Scientist: The target is the fluoroacetyl-CoA-specific thioesterase-like domain-containing protein, or possibly one domain of it. Its sequence is: MSLEIGTKATIDYKVLNKDLAANLQISKDDAFPEVFATARMVALMECSAAKMMLPLLKDGELSVGVEVNIKHLAPTLEGDTAISTATFVGMEGKLFKFEIEVVDSGGVIGNGTHTRAIVSNERLMNGAKKRVEK
The starting nanobody, numbered straight along the chain, is: DVQLQESGGGLVQAGGSLRLSCAASGSISKFFEMGWWRQAPGKEREFVARIYVNGKKTLADSVKGRFTISIDSAENTLALQMNRLKPEDTAVYYCFASGAGSYWGQGTQVTVSS

Folding the sequences together gives this model.
């Protein structure tokens, strides 16, 4: 089973309070506006690409992001729907390459490229533990 | 622009069967995925079953073994065969298709009486 170049998948996502930049503080001095956070738009973009890889995964496999290169072009308020459409554009070795566009009720809010790999979940989790073991 | 129309809902006794159908105004072969979601009163819409363009099917755990999803390419329809229905299956069932865009049907009521 394989993806055909040009295949598209779309996710419609309602922006919730938890998705606002104002709620993604890392330090106490962070102050961000009450609009859809860039990090959350990236998560949505990743999910739209990952959706296309779901039917290719064997038991015990997941996809993971390798590269994200995007622009966030317009702000979206809580309650609006962000719609992410990923297009499969080919392989780089074993890596799946995608172009992704996000729109809201006002038009395009972001776009970019994204690369994903298929991994064994067990091997990934074991490797992460080994990286920090003595 | 694609329109989806569900049919086959109704009232059925627990243990019974229903077959839902979803007709599409455009070719269903262009979608990456098609499926069924359902919404009971006061609850969020939840996934029921999905079929991908490569033929792979996924069903929610709550309906595995009871529901079967299929596509009839000649009739350009998506179907959901629902067997051994339970009162908990009572909901509005929505046809869904996704590809270059996302499309929802208007829903069909399924009511399972005890």
């Amino acid at each position: 089973m394989s993806l055909e170049i040009g295949t598209k998948a779309t996710i419609d996502y309602k922006v919730l309070n938890k998705d606002l930049a104002a709620n993604l503080q890392i330090s106490k001095d962070d102050a961000f506006p009450e609009v859809f956070a860039t990090a959350r738009m990236v998560a949505l973009m990743e999910c739209s690409a990952a959706k296309m890889m779901l039917p290719l995964l064997k038991d015990g496999e997941l996809s993971v992001g390798v590269e994200v290169n995007i622009k966030h072009l317009a702000p979206t308020l809580e309650g609006d729907t962000a719609i992410s459409t990923a297009t499969f554009v080919g392989m780089e070795g074993k890596l799946f390459k995608f172009e992704i566009e996000v729109v809201d009720s006002g038009g395009v809010i972001g776009n970019g490229t994204h690369t994903r790999a298929i991994v064994s979940n067990e091997r990934l989790m074991n490797g992460a533990k080994k990286r920090v073991e003595k | 622009d694609v329109q989806l129309q569900e049919s086959g809902g109704g009232l059925v006794q627990a243990g019974g069967s229903l077959r839902l159908s979803c007709a599409a105004s455009g070719s269903i072969s262009k979608f990456f995925e098609m499926g069924w979601w359902r919404q009971a009163p006061g609850k969020e819409r939840e996934f029921v079953a999905r079929i991908y363009v490569n033929g792979k099917k996924t069903l929610a755990d709550s309906v595995k073994g009871r529901f079967t999803i299929s596509i009839d390419s000649a009739e350009n329809t998506l179907a959901l065969q629902m067997n051994r229905l339970k009162p908990e299956d009572t909901a509005v069932y929505y046809c869904f298709a996704s590809g270059a865009g996302s499309y929802w049907g208007q829903g069909t009521q399924v009511t399972v009486s005890s």
Every structure and verdict here is computed: a structure prediction model's interface score, not a laboratory assay, ranks each design.

Scientist: The first design changes three residues: N54R in CDR2, and S98E/S102D in CDR3. How does it compare with the start?

Colleague: It is a far poorer predicted binder, so the starting design remains the current lead. There, N54 rests against the target's M1, S98 hydrogen-bonds to the backbone of T10, and S102 only grazes T10 and D12. The model can't place the variant reliably, so its new contacts are unknown. One likely problem is charge: S102D puts an acid near the target's own acidic D12.

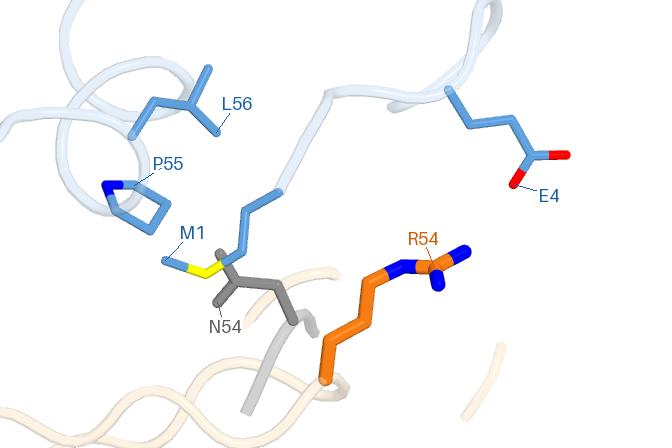
Close-up of N54R near the target's M1, E4, P55 and L56, with the variant laid onto the earlier pose; the old side chain is gray, the new one orange and the target's residues blue. In every panel, a dashed line is a polar contact in that particular model; some don't hold up in repeat predictions, and the text doesn't count them.

Scientist: Next come two CDR2 substitutions, Y52N/N54F. What happens?

Colleague: This one also scores far below the current lead, which stays in place. In the lead, Y52 lies against the target's P55 and N54 against M1. The variant has no dependable predicted pose. Y52N swaps a broad aromatic ring for a small polar group, which probably weakens the contact with proline, though N54F may share the blame.

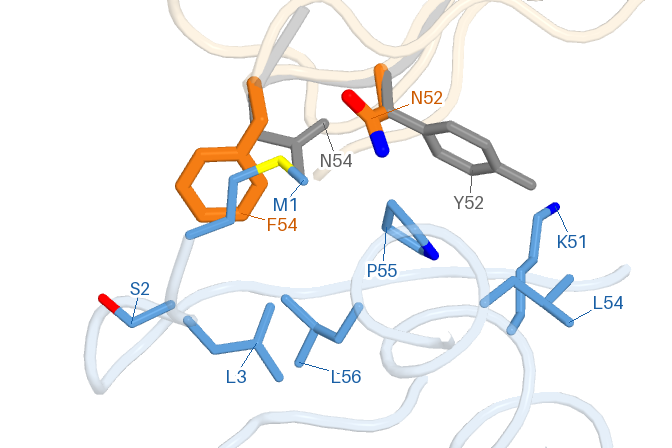
Close-up of Y52N and N54F, laid onto the earlier pose, with target residues including M1, K51 and P55.

Scientist: Now K30T in CDR1 with S102N in CDR3. Better or poorer?

Colleague: Better: it scores above the starting design and becomes the current lead. Residue 30 has no steady contact before or after. At 102, serine's light touch on T10 and D12 gives way to asparagine, whose side chain hydrogen-bonds to the backbone of T10 and sits against that residue. Asparagine's longer polar side chain plausibly helps. S98 also gains a hydrogen bond to K51, while F32 loses its contact with A9. The share due to K30T is unknown.

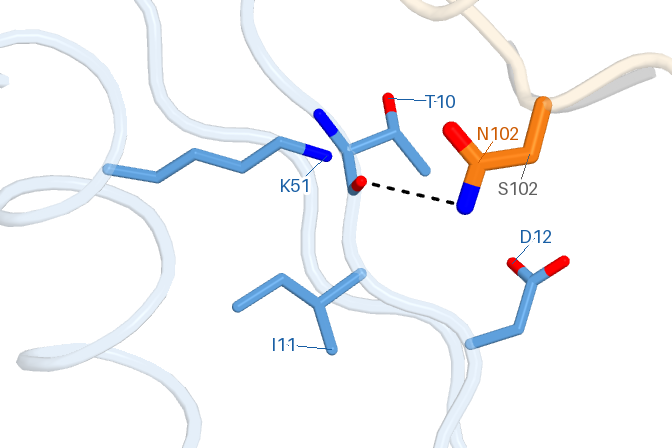
Close-up of S102N beside the target's T10, I11, D12 and K51.

Scientist: From that lead, E33G in CDR1 and K56R in CDR2. What does the prediction say?

Colleague: A far poorer predicted binder; the lead is unchanged. E33 forms a salt bridge with the target's K51, and K56 leans on P55 while its side chain hydrogen-bonds to the backbone of L57. No credible pose emerges for the variant. Glycine has no side chain to offer K51, so losing that charge pair is a reasonable suspect. K56R keeps the positive charge, but its own effect can't be separated.

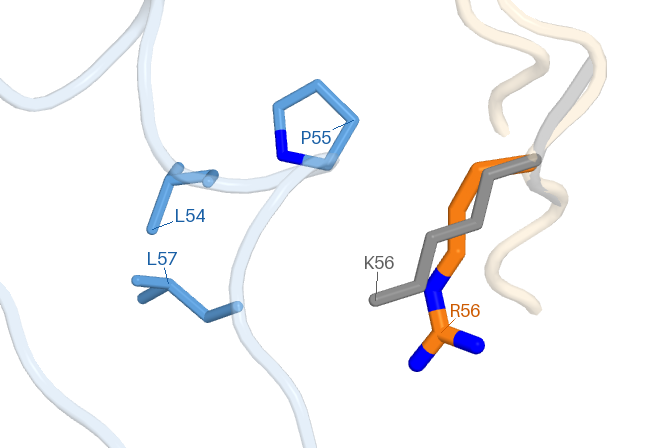
Close-up of K56R, laid onto the earlier pose, near the target's L54, P55 and L57.

Scientist: Three substitutions next: F32H in CDR1, and S98Y/A100Y in CDR3. Where does this design land?

Colleague: Far below the current lead, which carries on. F32 makes broad contact with the target's T7, K51, M52 and P55. S98 hydrogen-bonds to K51, and A100 uses its backbone to hydrogen-bond to T10. Again the model isn't sure where the variant sits. Two tyrosines replacing two small residues may simply be too bulky for this part of the interface, but F32H changes a major contact at the same time.

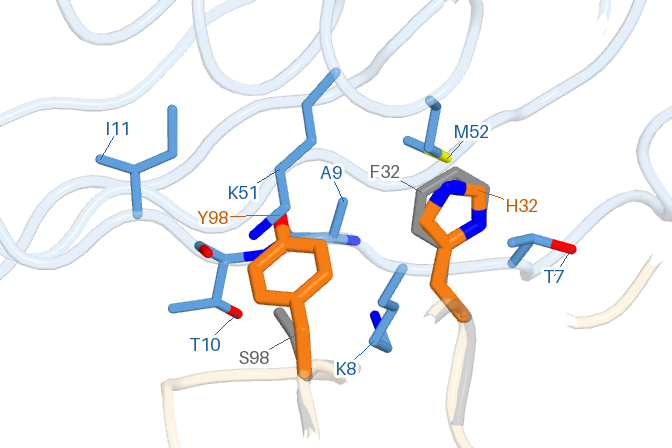
Close-up of F32H and S98Y, laid onto the earlier pose, with target residues including T7, T10, K51 and M52.

Scientist: What about F31L in CDR1, V53Q in CDR2 and G101R in CDR3?

Colleague: This design is a better predicted binder and takes over as the current lead. The contacts don't clearly say why. L31, like F31, has no steady contact; Q53 lightly touches T7; and R101 grazes T10 much as G101 did. Other changes are indirect: N54 gives up M1 for a hydrogen bond to the backbone of P55, and A100 now rests against K8. No single substitution can claim the gain.

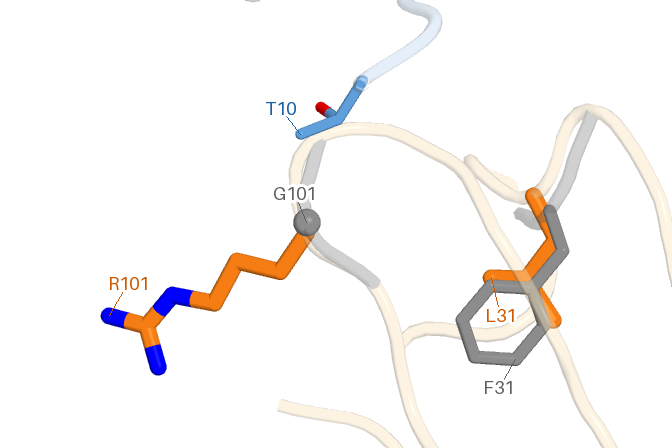
Close-up of F31L and G101R, with the target's T10.

Scientist: Then F32L in CDR1 with A100T/N102P in CDR3?

Colleague: It scores far below the current lead, so nothing is carried forward. In the lead, F32 covers T7, K51, M52 and P55; A100 touches K8 and hydrogen-bonds through its backbone to T10; and N102 now hydrogen-bonds to D12. The variant's placement is too uncertain to read. Proline can't supply asparagine's polar side chain at 102, which may matter, but all three positions were in use.

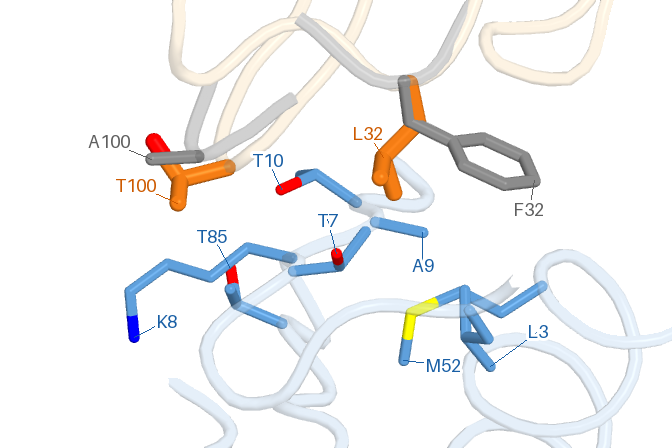
Close-up of F32L and A100T, laid onto the earlier pose, with target residues including T7, K8, T10 and M52.

Scientist: F32L comes up again, this time with N54Y in CDR2. Does the new partner change the picture?

Colleague: No, it is still a far poorer predicted binder, and the lead stands. Here the contacts can be followed. L32 keeps T7 and M52 but loses K51 and P55. Y54 moves onto S2 and L3, giving up N54's hydrogen bond to the backbone of P55. E33 and S98 both lose K51, and K56 loses the backbone of L57. New hydrogen bonds from T30 to K8 and from Q53 to T7 don't make up for it. Leucine's smaller, non-aromatic side chain probably covers less of the surface.

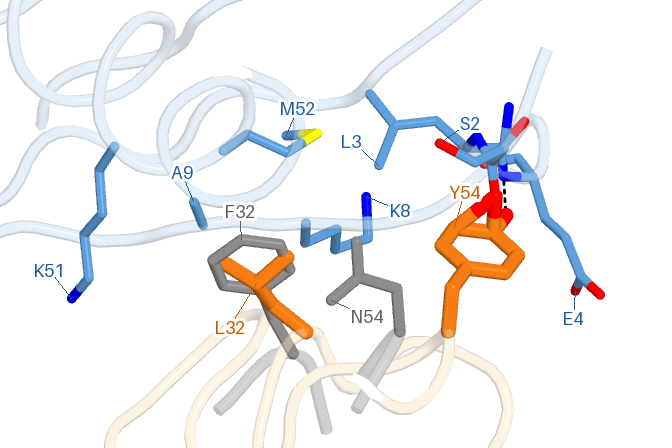
Close-up of F32L and N54Y, with target residues including S2, L3, K51 and M52.

Scientist: Next, L31F in CDR1, Q53V in CDR2 and S98D in CDR3. How does that trio do?

Colleague: It is a poorer predicted binder, though not by the wide margin of the last one, and the lead is kept. D98 itself looks productive: it forms a salt bridge with K51, hydrogen-bonds to the backbone of T10 and touches A9. F32 regains A9, and both T30 and F32 pair with K8 through their backbones. Against that, E33 loses its salt bridge with K51, N54 its bond to the backbone of P55, and K56 its bond to the backbone of L57. F31 and V53 make only faint contacts. Those losses may outweigh the gains.

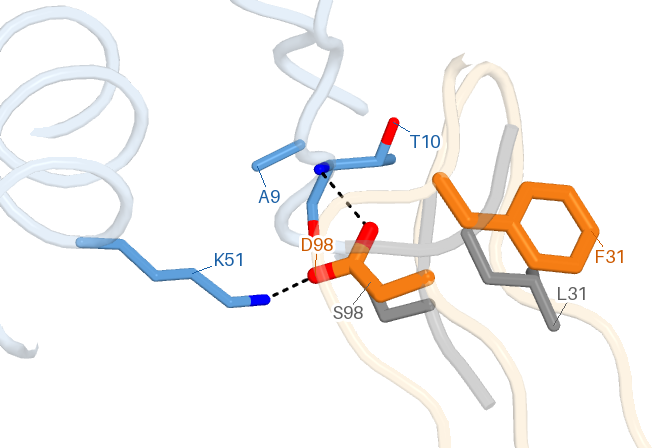
Close-up of L31F and S98D, with the target's A9, T10 and K51.

Scientist: Q53V again, now with N102S in CDR3?

Colleague: Far below the current lead, which holds. Q53 only skims T7, whereas N102 hydrogen-bonds to D12. The model has little confidence in any pose for the pair. Serine is shorter than asparagine and may not reach as far, though Q53V can't be cleared, since it also appears in the previous design.

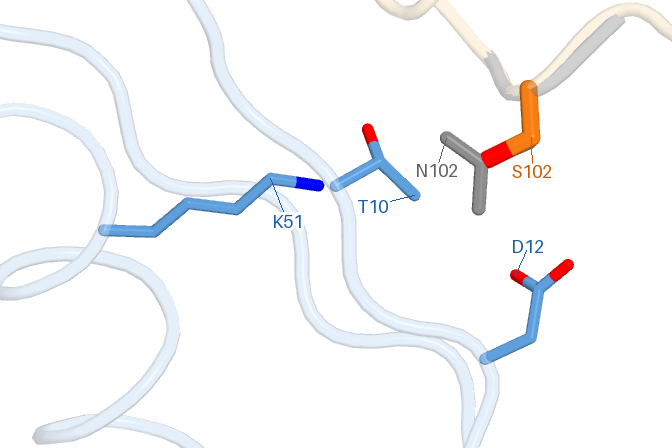
Close-up of N102S, laid onto the earlier pose, near the target's T10, D12 and K51.

Scientist: Y52R in CDR2 with G99N in CDR3?

Colleague: This is another far poorer predicted binder, and the lead remains. Y52 sits against P55, while G99 hydrogen-bonds to T10 through its backbone. What the replacements would do is unclear, because the predicted pose isn't reliable. Arginine lacks tyrosine's aromatic ring, a plausible loss beside proline, but disturbing G99 could be just as costly.

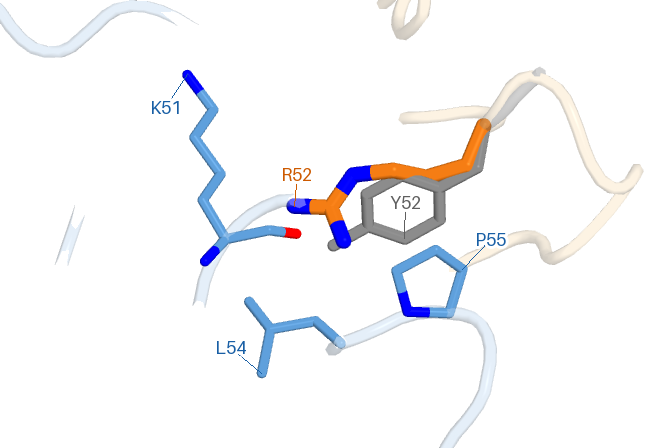
Close-up of Y52R, laid onto the earlier pose, beside the target's K51, L54 and P55.

Scientist: Two CDR3 substitutions now, S98W/A100S. What is the verdict?

Colleague: The pair scores far below the current lead, so neither is kept. S98 hydrogen-bonds to K51; A100 touches K8 and reaches T10 through its backbone. With no firm pose, the fate of those contacts is unknown. Tryptophan is far larger than serine, so crowding at 98 is a fair guess. A100S is a much smaller change, but it isn't tested alone.

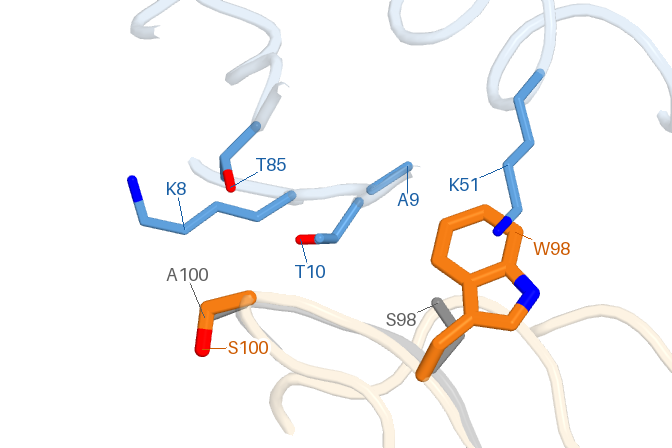
Close-up of S98W and A100S, laid onto the earlier pose, with target residues including K8, T10 and K51.

Scientist: F32L once more, beside E33I, both in CDR1?

Colleague: A far poorer predicted binder, and the lead is untouched. F32 still spans T7, K51, M52 and P55, and E33 still holds its salt bridge with K51. The variant's pose can't be trusted. Isoleucine carries no charge to pair with the lysine, which may hurt here, on top of whatever the loss of the phenylalanine ring costs.

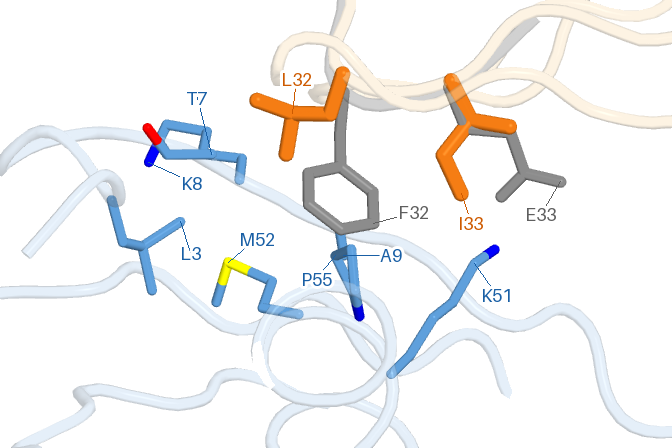
Close-up of F32L and E33I, laid onto the earlier pose, with target residues including T7, K51, M52 and P55.

Scientist: S98D returns, this time with T30S in CDR1. Where does it rank?

Colleague: Above the current lead, so it becomes the new one. D98 makes the same contacts as before: a salt bridge with K51, a hydrogen bond to the backbone of T10, and contact with A9. S30 pairs with K8 backbone to backbone, F32 regains A9, and Q53 gains contact with E4, including a hydrogen bond to its backbone. E33 loses its salt bridge with K51, K56 its bond to the backbone of L57, and G99 one of its links to T10. An acid facing K51 is sensible chemistry, but the earlier trio had that too, so the accompanying residues must matter.

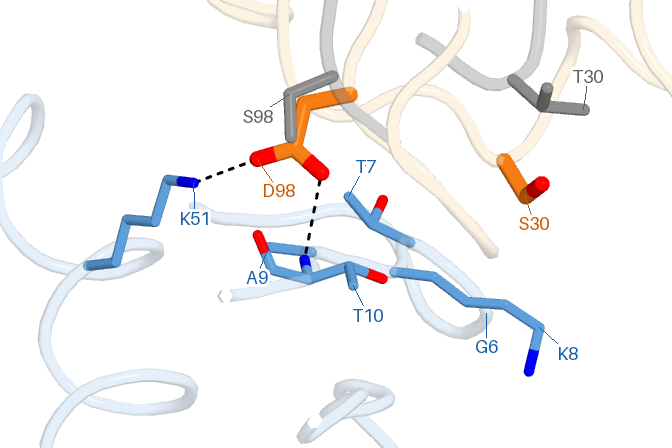
Close-up of T30S and S98D, with target residues including K8, A9, T10 and K51.

Scientist: On this lead, E33D in CDR1, Y52P in CDR2 and A100L in CDR3?

Colleague: It scores far below, and the lead stays. E33 now barely meets K51, so it has less to lose than before. Y52 still lies against P55, and A100's backbone hydrogen-bonds to both T10 and T85. The variant gets no convincing pose. Leucine's extra bulk at 100 may disturb that close backbone pairing, but Y52P also removes an aromatic contact.

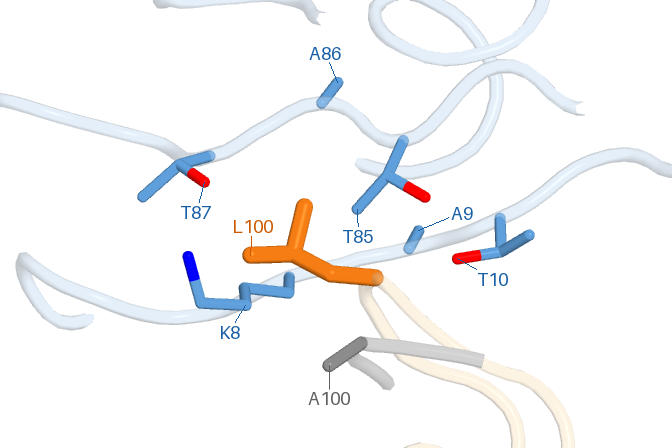
Close-up of A100L, laid onto the earlier pose, with target residues including K8, T10 and T85.

Scientist: L31F in CDR1, Y52K in CDR2 and R101L in CDR3?

Colleague: A far poorer predicted binder; the lead is kept. L31 lightly touches T7 and K8, R101 grazes T10, and Y52 provides the firmest of the three contacts, against P55. The model can't settle on a pose. Replacing tyrosine's ring with lysine's flexible charged chain is the likeliest cost, though this design doesn't isolate it.

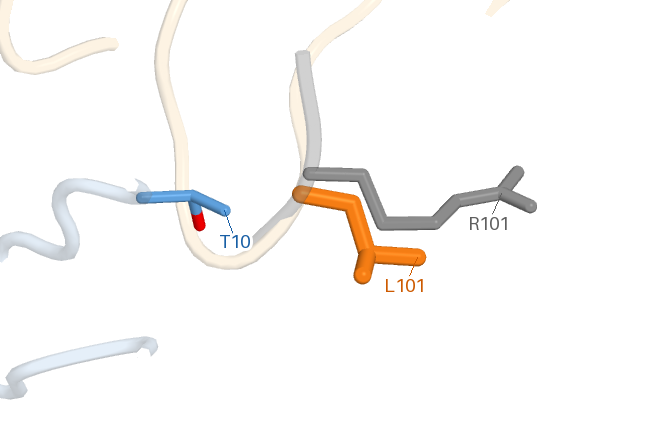
Close-up of R101L, laid onto the earlier pose, near the target's T10.

Scientist: Last, E33M in CDR1 with N54M/K57T in CDR2?

Colleague: This is a better predicted binder than the current lead and replaces it. N54 only brushes M1, P55 and L56, whereas M54 settles against P55, a sensible match of two nonpolar side chains. M33 has no steady contact, replacing a glutamate that barely met K51. Residue 57 touches nothing steadily before or after. M54 offers the clearest explanation, but the three aren't separated.

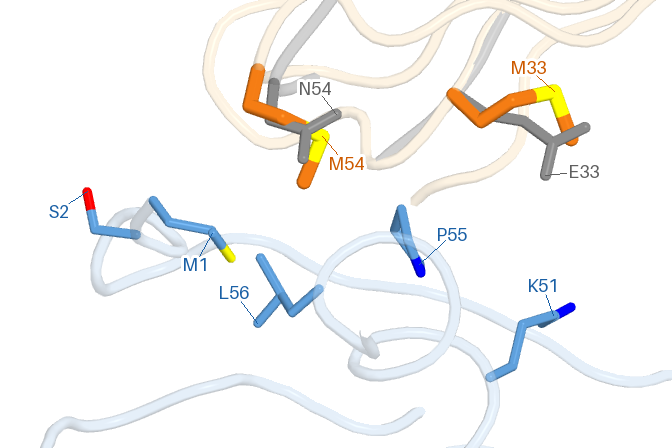
Close-up of E33M and N54M, with target residues including M1, K51, P55 and L56.

Scientist: So which design finishes on top?

Colleague: That last one, which scores far above the starting design. Its sequence is: DVQLQESGGGLVQAGGSLRLSCAASGSISSLFMMGWWRQAPGKEREFVARIYQMGKTTLADSVKGRFTISIDSAENTLALQMNRLKPEDTAVYYCFADGARNYWGQGTQVTVSS

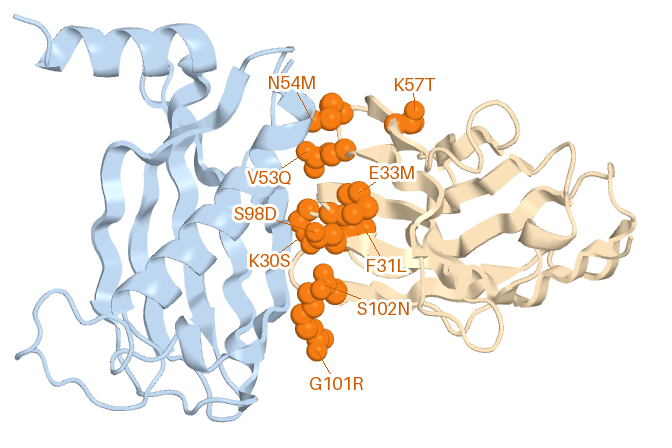
The whole final complex, with the target pale blue, the binder pale orange and the side chains that differ from the start shown as orange spheres.

Scientist: What does this target want from a binder, then?

Colleague: The predictions favor an aromatic residue at 32, set against A9, K51, M52 and P55. Histidine and leucine there appear only in far poorer designs, always with other changes. They also favor tyrosine at 52 against P55: asparagine, arginine, proline and lysine all coincide with large drops.

At 54, methionine looks suitable beside P55, while arginine, phenylalanine and tyrosine do not, at least in the combinations tried. K56 also touches P55, and its one replacement, arginine, falls in a losing pair.

Scientist: And K51?

Colleague: It seems to want a negative partner. E33 fills that role early on; later D98 does, and also bonds to the backbone of T10. Once D98 is in place, methionine at 33 is tolerated. Aspartate at 98 still depends on its surroundings, since it appears in one poorer design and one better one. Glutamate, tyrosine and tryptophan at 98 all sit in far poorer designs.

Scientist: What about the rest of CDR3?

Colleague: Keep G99 and A100 small, because their backbones pair with T10, and A100's also with T85. Every larger residue tried at either position accompanies a large drop, even serine at 100. Asparagine is the favored choice at 102, over aspartate, proline and serine.

At the edges, serine at 30 can pair with K8 through its backbone, and glutamine at 53 reaches E4 and T7; both designs with valine at 53 lose ground. Leucine at 31 and arginine at 101 belong to the best design, but their contacts are too slight to explain much. What to avoid, then, is bulk in the middle of CDR3, loss of the aromatic rings at 32 and 52, and leaving K51 without an acidic partner. Because every design combines substitutions, these remain leanings rather than rules.